Antibody Fv mutations against an Okeania IPT/TIG domain-containing protein

The target was an IPT/TIG domain-containing protein from an unclassified Okeania, possibly a single domain of it.

Target sequence: MMIKYQNKCILSVKKADNLMNVYLNADSGEANGTLFGYSTNGLGAAPPNATVDLVPALQGVGGSGKLSIIGANFSGGGSMEVEIVTDGTSHQVVNENLGVFTSKMWSVDIQKN

Starting Fv: VH: QVQLVQSGAEVKKPGASVKVSCKASGYDMLLYYTHWVRQAPGQGLEYMGWILPIVGHTNYAQKFQGRVTMTRDTSISTVYMEVRRLRSDDTAVYYCATDYEDENVWGQGTLVTVSS VL: DIVMTQSPSSLSASVGDRVTITCRASQNIGNYLHWYQHEPGKAPKLLIYAASKLQGGVTSRFSGSGSGTDFTLTISTLQPEDFATYYCLQLLTEIPTFGGGTKVDIK

Computed backbone of the complex, before any changes:
């Protein structure tokens, strides 16, 4: 998936059961640290319905990069829902349930106009 | 072919530590939980804990909290399970396991003997 | 912790017998239950997942039933290779737990 932005790029995590981590990789392949982290049984940043402004991190890698979203389930449930909000547009990038003791990575290419 | 290959048998004294390795081949272990299970002689299977290598997230059964640490080295597709302050009742065969797609895959087991 | 109670702890049976093993959970676990077969000197083998679904490559002599708190593993026609110890495993909670096991011996 490719998402283009001009001035606004917001990660909106609506559901992350049980764990979600989000990383930004530069086009050079270097990974940045965790931009968002949450886990029901551990040291998460915030419960679901959290937002993160991606623009500062994107500026650090030249305005464009690959967003890696990792979801994992280690207890019942497993709902994952993520949107990326750009200049006037909301993009649904994750909307699924994971089985117990499964994980998945979704990749999103983000490019500055 | 998907495989988990564990390190060899070990003999330890009480109070020592043991670190068992579990190397994955035939798949990328990053997105797959690795579980650890043991069986002491004459006893049933005992669940110890799990690690998800891509994030290094772990959880341990209460009996093992504070004595067990699970780590990974993703560059060599390997997870580790360490038991500290060994006691004679830690003598067991230790297994790592994963579910890769529709396959339930187990390591061959590692016998750890704790004796004075 | 969810306690899994297996019954019986052991049984003796002959080739050709129908064998039934039960497992009770201390709380409702839905269908989050697996059945394993274990022979000494070998790794455990998954037989049944999600309470009733047969794992690929496992003979249809094995079947599982139940949901909630009460679960059953059935071996329809016992064969020589089925003499082993059987374990249920719950995986509803963050830390799975095994039942105590049921040893099936030749009569």
């Amino acid at each position: 998936m490719m998402i283009k932005y001009q001035n606004k790029c917001i990660l909106s995590v609506k559901k992350a059961d049980n764990l979600m981590n989000v990383y930004l990789n530069a086009d050079s392949g270097e990974a940045n640290g965790t931009l968002f982290g949450y886990s029901t049984n551990g040291l998460g940043a915030a419960p679901p319905n959290a937002t993160v402004d991606l623009v500062p991190a994107l500026q650090g890698v030249g305005g464009s990069g690959k967003l890696s979203i990792i979801g994992a389930n280690f207890s019942g449930g497993g709902s994952m829902e993520v949107e990326i909000v750009t200049d006037g547009t909301s993009h649904q990038v994750v909307n699924e349930n994971l089985g117990v003791f499964t994980s998945k990575m979704w990749s999103v290419d983000i490019q500055k106009n | 072919q998907v495989q988990l290959v564990q390190s060899g048998a070990e003999v330890k004294k009480p109070g020592a530590s043991v670190k068992v390795s579990c190397k994955a081949s035939g798949y990328d272990m990053l997105l797959y939980y690795t579980h650890w299970v043991r069986q002491a002689p004459g006893q049933g299977l005992e669940y110890m804990g799990w690690i998800l290598p891509i994030v290094g997230h772990t959880n341990y059964a209460q009996k093992f909290q504070g004595r067990v640490t699970m780590t990974r080295d993703t560059s060599i597709s390997t997870v580790y399970m360490e038991v500290r302050r060994l006691r004679s009742d830690d003598t067991a065969v230790y297994y790592c396991a994963t579910d890769y797609e529709d396959e339930n895959v187990w390591g061959q087991g590692t016998l750890v003997t704790v004796s004075s | 912790d969810i306690v899994m109670t297996q019954s019986p702890s052991s049984l003796s049976a002959s080739v050709g017998d129908r064998v039934t093993i039960t497992c009770r959970a201390s709380q409702n676990i839905g269908n989050y239950l697996h059945w394993y077969q274990h022979e000494p000197g070998k790794a455990p083998k998954l037989l049944i997942y999600a309470a009733s679904k047969l794992q690929g490559g496992v003979t249809s002599r094995f079947s599982g039933s139940g949901s909630g708190t009460d679960f059953t593993l059935t071996i329809s026609t016992l064969q020589p290779e089925d003499f082993a110890t059987y374990y249920c495993l719950q995986l509803l909670t963050e830390i799975p737990t095994f039942g105590g096991g049921t040893k099936v011996d030749i009569k």

The site spanned strands carrying L19, I70 and F101 through M105, and loops carrying N41, F74 through G76 and V100. Antibody residues are marked VH or VL, and unmarked residues belong to the target. Numbering is sequential along each chain. All structures and changes in binding were computed rather than measured. Each mutant was made from, and compared with, the best design so far, called the baseline.

The first mutant, VH T34→I/VH G56→D, changed two residues with no steady target contact. It was expected to enhance affinity and became the baseline. Neither new side chain made steady contact either, but VH V55 now lay against L19, so the benefit may have come indirectly through loop shape.

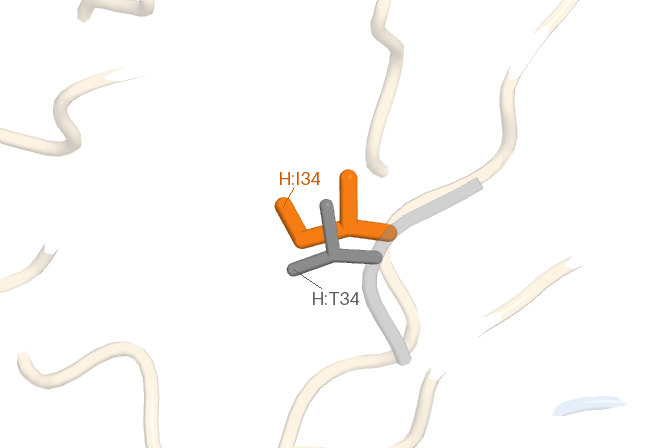
VH T34→I is shown with no target residue near enough to draw; close-ups have the old side chain in gray, the new in orange and target residues in blue. Throughout, dashed lines are the polar contacts of just the one model drawn; the description keeps to bonds found in a majority of the models.

VH L52→N/VL Y32→F replaced residues that touched S103 and V100, respectively. A far weaker binder was expected. The complex could not be modelled confidently, leaving no contacts to explain the loss.

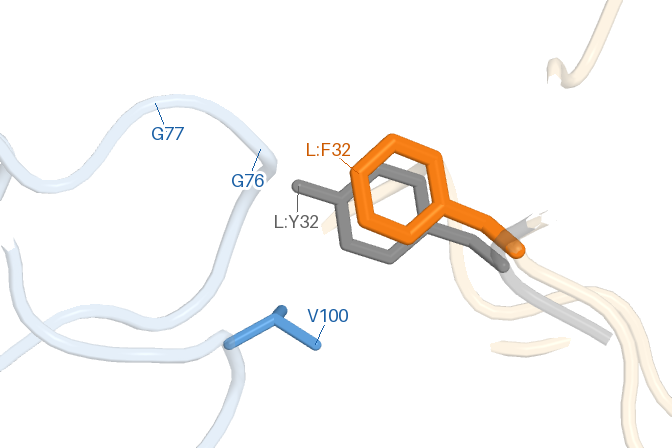
VL Y32→F is laid onto the baseline pose beside G76, G77 and V100.

VH L52→V/VL Y32→L put smaller aliphatic side chains at the same contacts with S103 and V100. This was expected to reduce affinity sharply. No reliable pose emerged, so lost packing was only a possible cause.

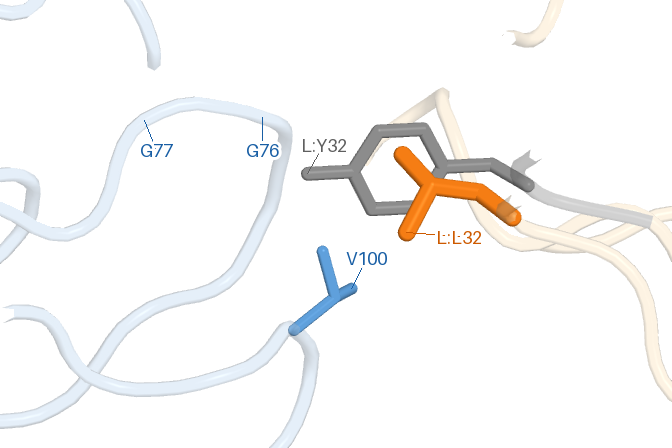
VL Y32→L is shown with G76, G77 and V100.

VH W50→F/VH I54→Y altered a tryptophan resting on F74 and F101 and an isoleucine touching I70. The mutant was expected to be a much weaker binder. VH Y54 reached I70 and M105, but VH F50 had no steady contact and the pose shifted. The hydrogen bond from VH Y33 to the N73 backbone was lost, as was the contact between VH V55 and L19. The smaller ring probably could not bridge the two target phenylalanines.

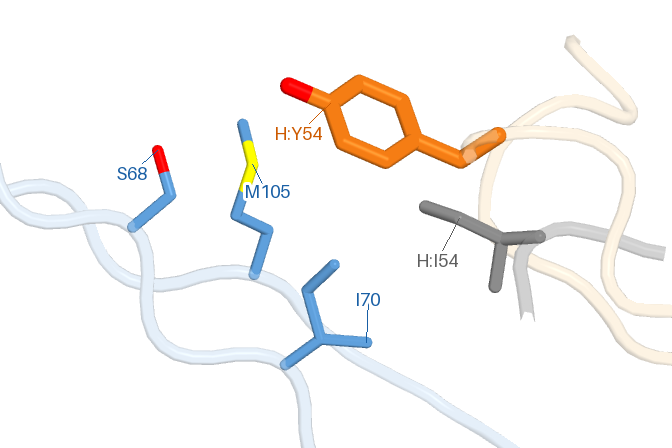
VH I54→Y is shown with S68, I70 and M105.

VH I54→L/VL Y32→F made conservative changes at the contacts with I70 and V100. A large reduction in affinity was expected. Both new residues kept those partners, so the contacts did not explain the result.

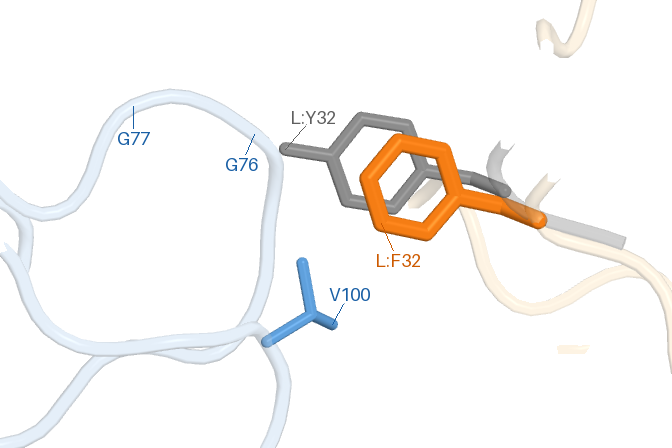
VL Y32→F appears beside G76, G77 and V100.

In VL L92→T/VL P96→Y, the leucine had hydrogen-bonded through its backbone to S75 and G76, and the proline had touched F101. The pair was expected to reduce affinity greatly. The Fv could not be placed with confidence; perhaps tyrosine was too bulky for the proline's space.

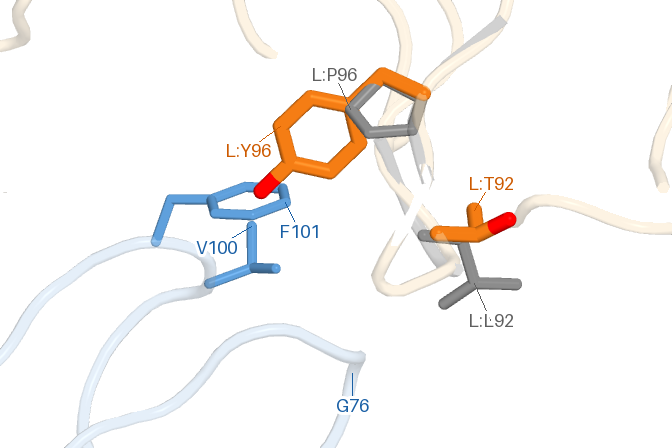
VL L92→T/VL P96→Y is laid onto the baseline pose near G76, V100 and F101.

VH L31→F/VH H35→F replaced a leucine that touched M105 and made a backbone hydrogen bond to S103, and a histidine against F101. This mutant was expected to be a far weaker binder. VH F31 kept both interactions, whereas VH F35 had no steady contact. A poorer fit around F101 was plausible, though neither mutation was tested alone.

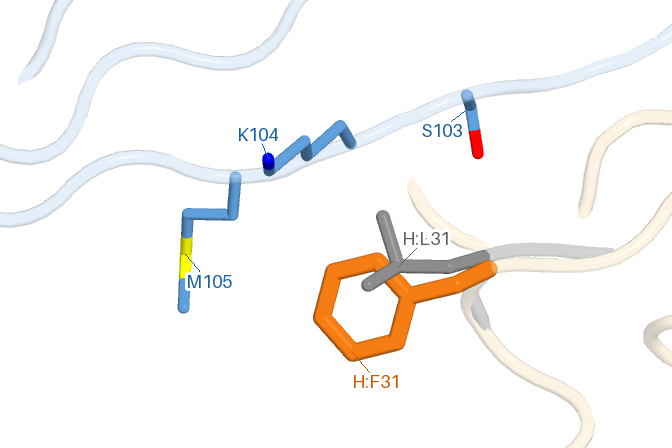
VH L31→F is shown with S103, K104 and M105.

VL Y32→F/VL P96→F changed the residues lying on V100 and F101. It was expected to reduce affinity substantially. The Fv took a different pose, with VL F32 against D17, N18, G42 and S75, and VL F96 against F74. A ring in place of the proline may not have suited the original arrangement.

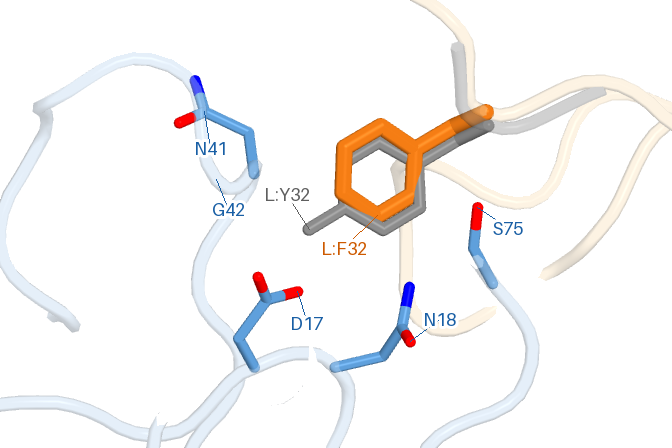
VL Y32→F is shown near D17, N18, N41, G42 and S75, with the baseline laid onto the new pose.

VH L31→V/VH I54→L swapped aliphatic residues, the first in contact with S103 and M105 and the second with I70. A much weaker binder was expected. Without a trustworthy pose, the cause remained unclear, although both mutants containing VH I54→L had fared badly.

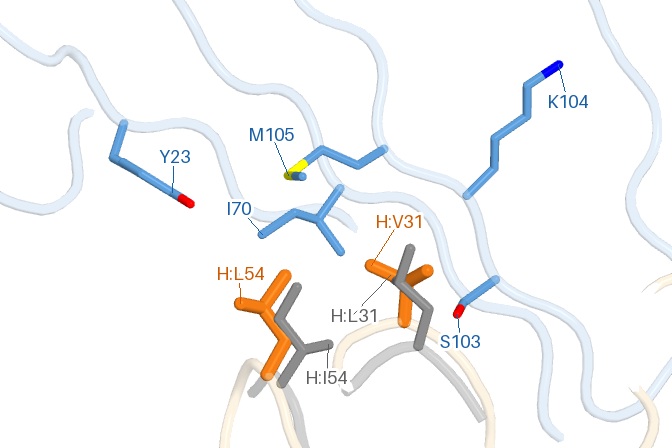
VH L31→V/VH I54→L is shown with Y23, I70 and S103 through M105.

VH Y33→I/VL P96→N removed a tyrosine that touched F74, F101 and T102 and hydrogen-bonded to the N73 backbone, along with the proline on F101. It was expected to reduce affinity. VH I33 kept only F74 and F101, and VL N96 still met F101, but VL L91 no longer did. New contacts from VH L52 to F74 and VH V55 to N21, plus a hydrogen bond from VH H57 to S39, apparently did not offset the losses.

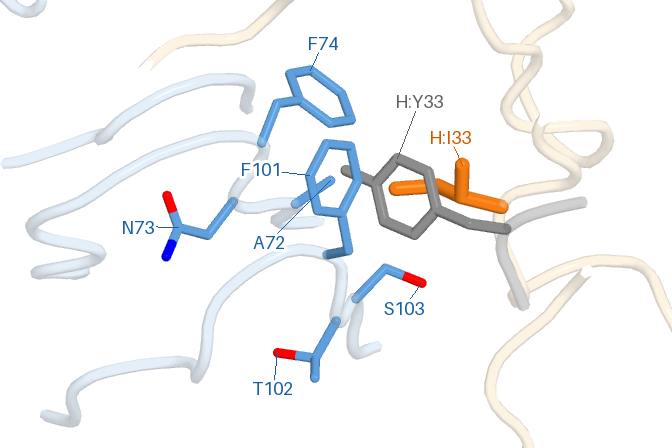
VH Y33→I is shown with A72 through F74 and F101 through S103.

VH Y33→E/VH L52→F changed that same tyrosine and the leucine against S103. The result was expected to be a far weaker binder. No dependable model of the complex was obtained. Burying a charge beside two phenylalanines would probably be costly, and VH F52 may have added crowding.

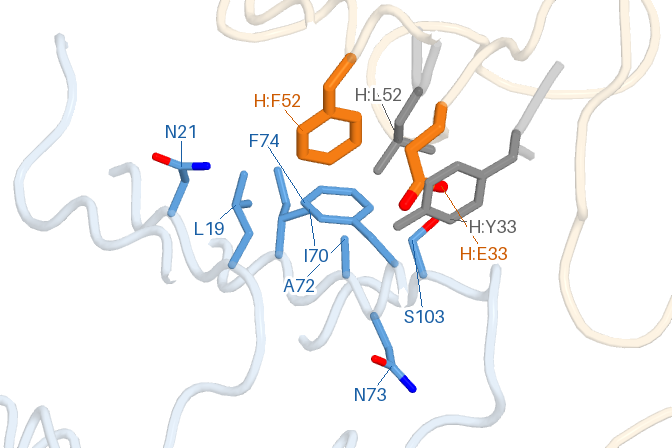
VH Y33→E/VH L52→F is shown with target residues including L19, I70, F74 and S103.

VH Y33→L/VL L91→Q replaced the tyrosine spanning N73, F74, F101 and T102 and a leucine on F101. These mutations were expected to reduce affinity. VH L33 held F74 and F101, VL Q91 still touched F101, and VH L52 and VH V55 gained F74 and N21, respectively. Like isoleucine, leucine missed T102, suggesting that it could not cover as much surface as the ring.

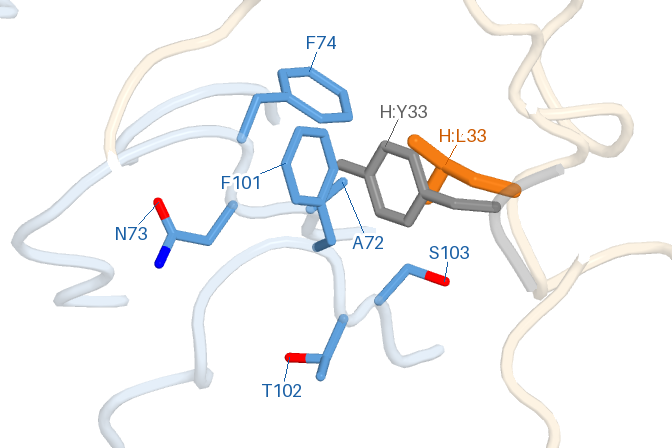
VH Y33→L appears among A72 through F74 and F101 through S103.

VL L91→M/VL L92→N changed adjacent leucines, one against F101 and the other hydrogen-bonded through its backbone to S75 and G76. Expected to be a stronger binder, it became the baseline. VL M91 stayed on F101, VL N92 kept only the G76 bond, and VL E94 gained a hydrogen bond between its backbone and that of F74. Flexible, nonpolar methionine may have let the loop settle better, but either mutation could have been responsible.

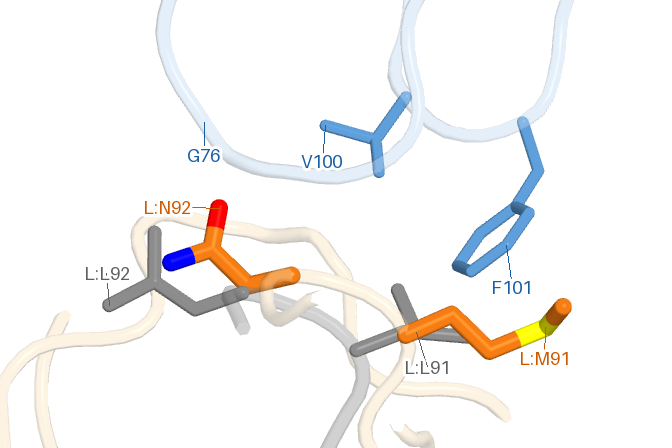
VL L91→M/VL L92→N is shown with G76, V100 and F101.

VH Y33→Q/VH H57→Y again replaced the tyrosine over F74, F101 and T102, together with a histidine that touched L19 and F74 and hydrogen-bonded to N41. A weaker binder was expected. VH Y57 kept L19 and F74 but bonded to S39 instead, VH V55 reached N21, and VL E94 bonded to the G42 backbone. However, VH Q33 retained only F101, and VH L31 lost its bond to S103. The central losses probably outweighed the peripheral gains.

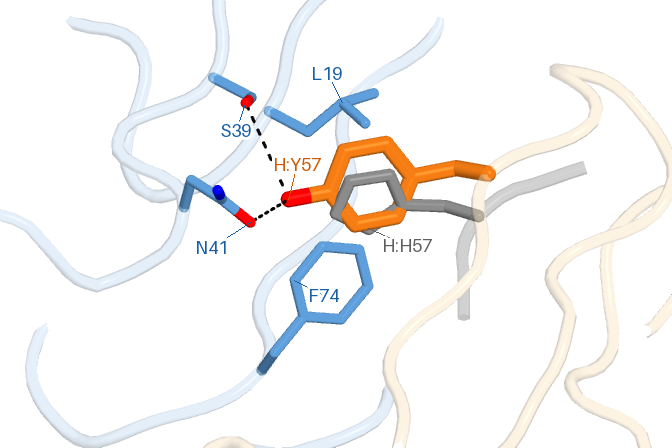
VH H57→Y is shown with L19, S39, N41 and F74.

VH Y33→F/VL N92→L removed the hydroxyl from the tyrosine bonded to N73 and restored leucine at the position bonded to G76. The mutant was expected to enhance affinity and was carried forward as the baseline. VH F33 lost the N73 bond but still covered F74, F101 and T102, suggesting that the ring mattered more than its hydroxyl. VL L92 kept the backbone bond to G76.

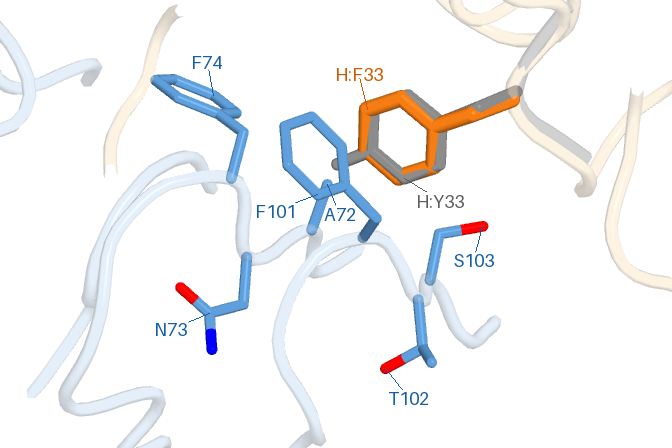
VH Y33→F is shown with A72 through F74 and F101 through S103.

VL M91→N/VL P96→W altered two residues resting on F101. It was expected to be a weaker binder. VL W96 maintained that contact, but VL N91 only grazed V100 and F101. A short, polar side chain likely covered this nonpolar patch poorly, and the tryptophan's bulk may also have contributed.

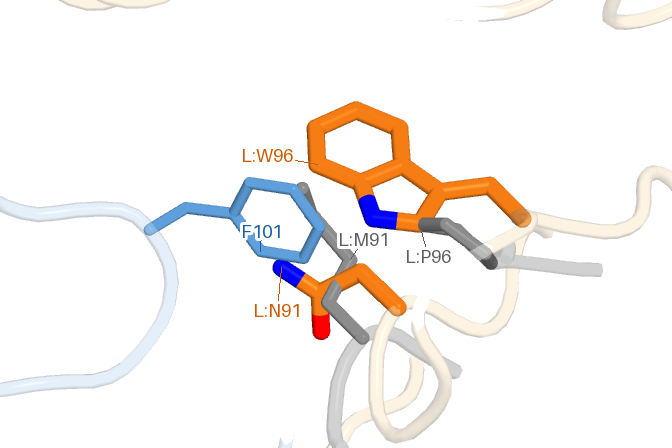
VL M91→N/VL P96→W is shown with F101.

The best design overall carried VH Y33→F/VH T34→I/VH G56→D/VL L91→M. It was expected to be a far stronger binder than the starting Fv, and its interface was modelled with confidence.

Final Fv: VH: QVQLVQSGAEVKKPGASVKVSCKASGYDMLLYFIHWVRQAPGQGLEYMGWILPIVDHTNYAQKFQGRVTMTRDTSISTVYMEVRRLRSDDTAVYYCATDYEDENVWGQGTLVTVSS VL: DIVMTQSPSSLSASVGDRVTITCRASQNIGNYLHWYQHEPGKAPKLLIYAASKLQGGVTSRFSGSGSGTDFTLTISTLQPEDFATYYCLQMLTEIPTFGGGTKVDIK

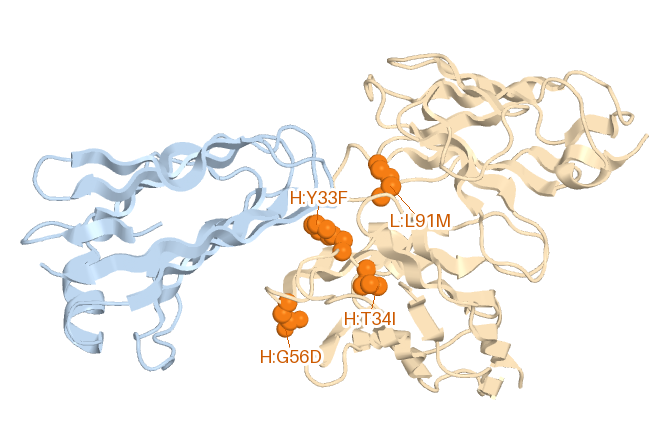
The whole final complex is shown with the target in pale blue, the Fv in pale orange and side chains that differ from the start as orange spheres.

The predictions favored a close-fitting, largely nonpolar surface around F74 and F101. VH F33 and VH W50 met both rings, while VH H35, VL M91 and VL P96 surrounded F101. The preferred side chains were an aromatic ring at VH 33, with no need for a hydroxyl, and a flexible hydrophobic one at VL 91. Around this core, the aliphatic VH L31, VH L52, VH I54 and VH V55 covered the strands, VH H57 met L19 and F74, and VL Y32 lay on V100. Backbone hydrogen bonds tied VH L31 to S103, VL L92 to G76 and VL E94 to F74. VH I34 and VH D56 were favored as a pair despite lacking steady contacts.

The predictions disfavored aliphatic, amide or acidic side chains at VH 33, amides at VL 91, and every replacement tried for VL P96, VL Y32, VH L31, VH H35, VH W50, VH L52, VH I54 and VH H57. Since all mutations came in pairs, these cautions were less certain for any single position. Overall, the favored designs preserved the packing around F74 and F101 rather than trading it for extra contacts at the rim.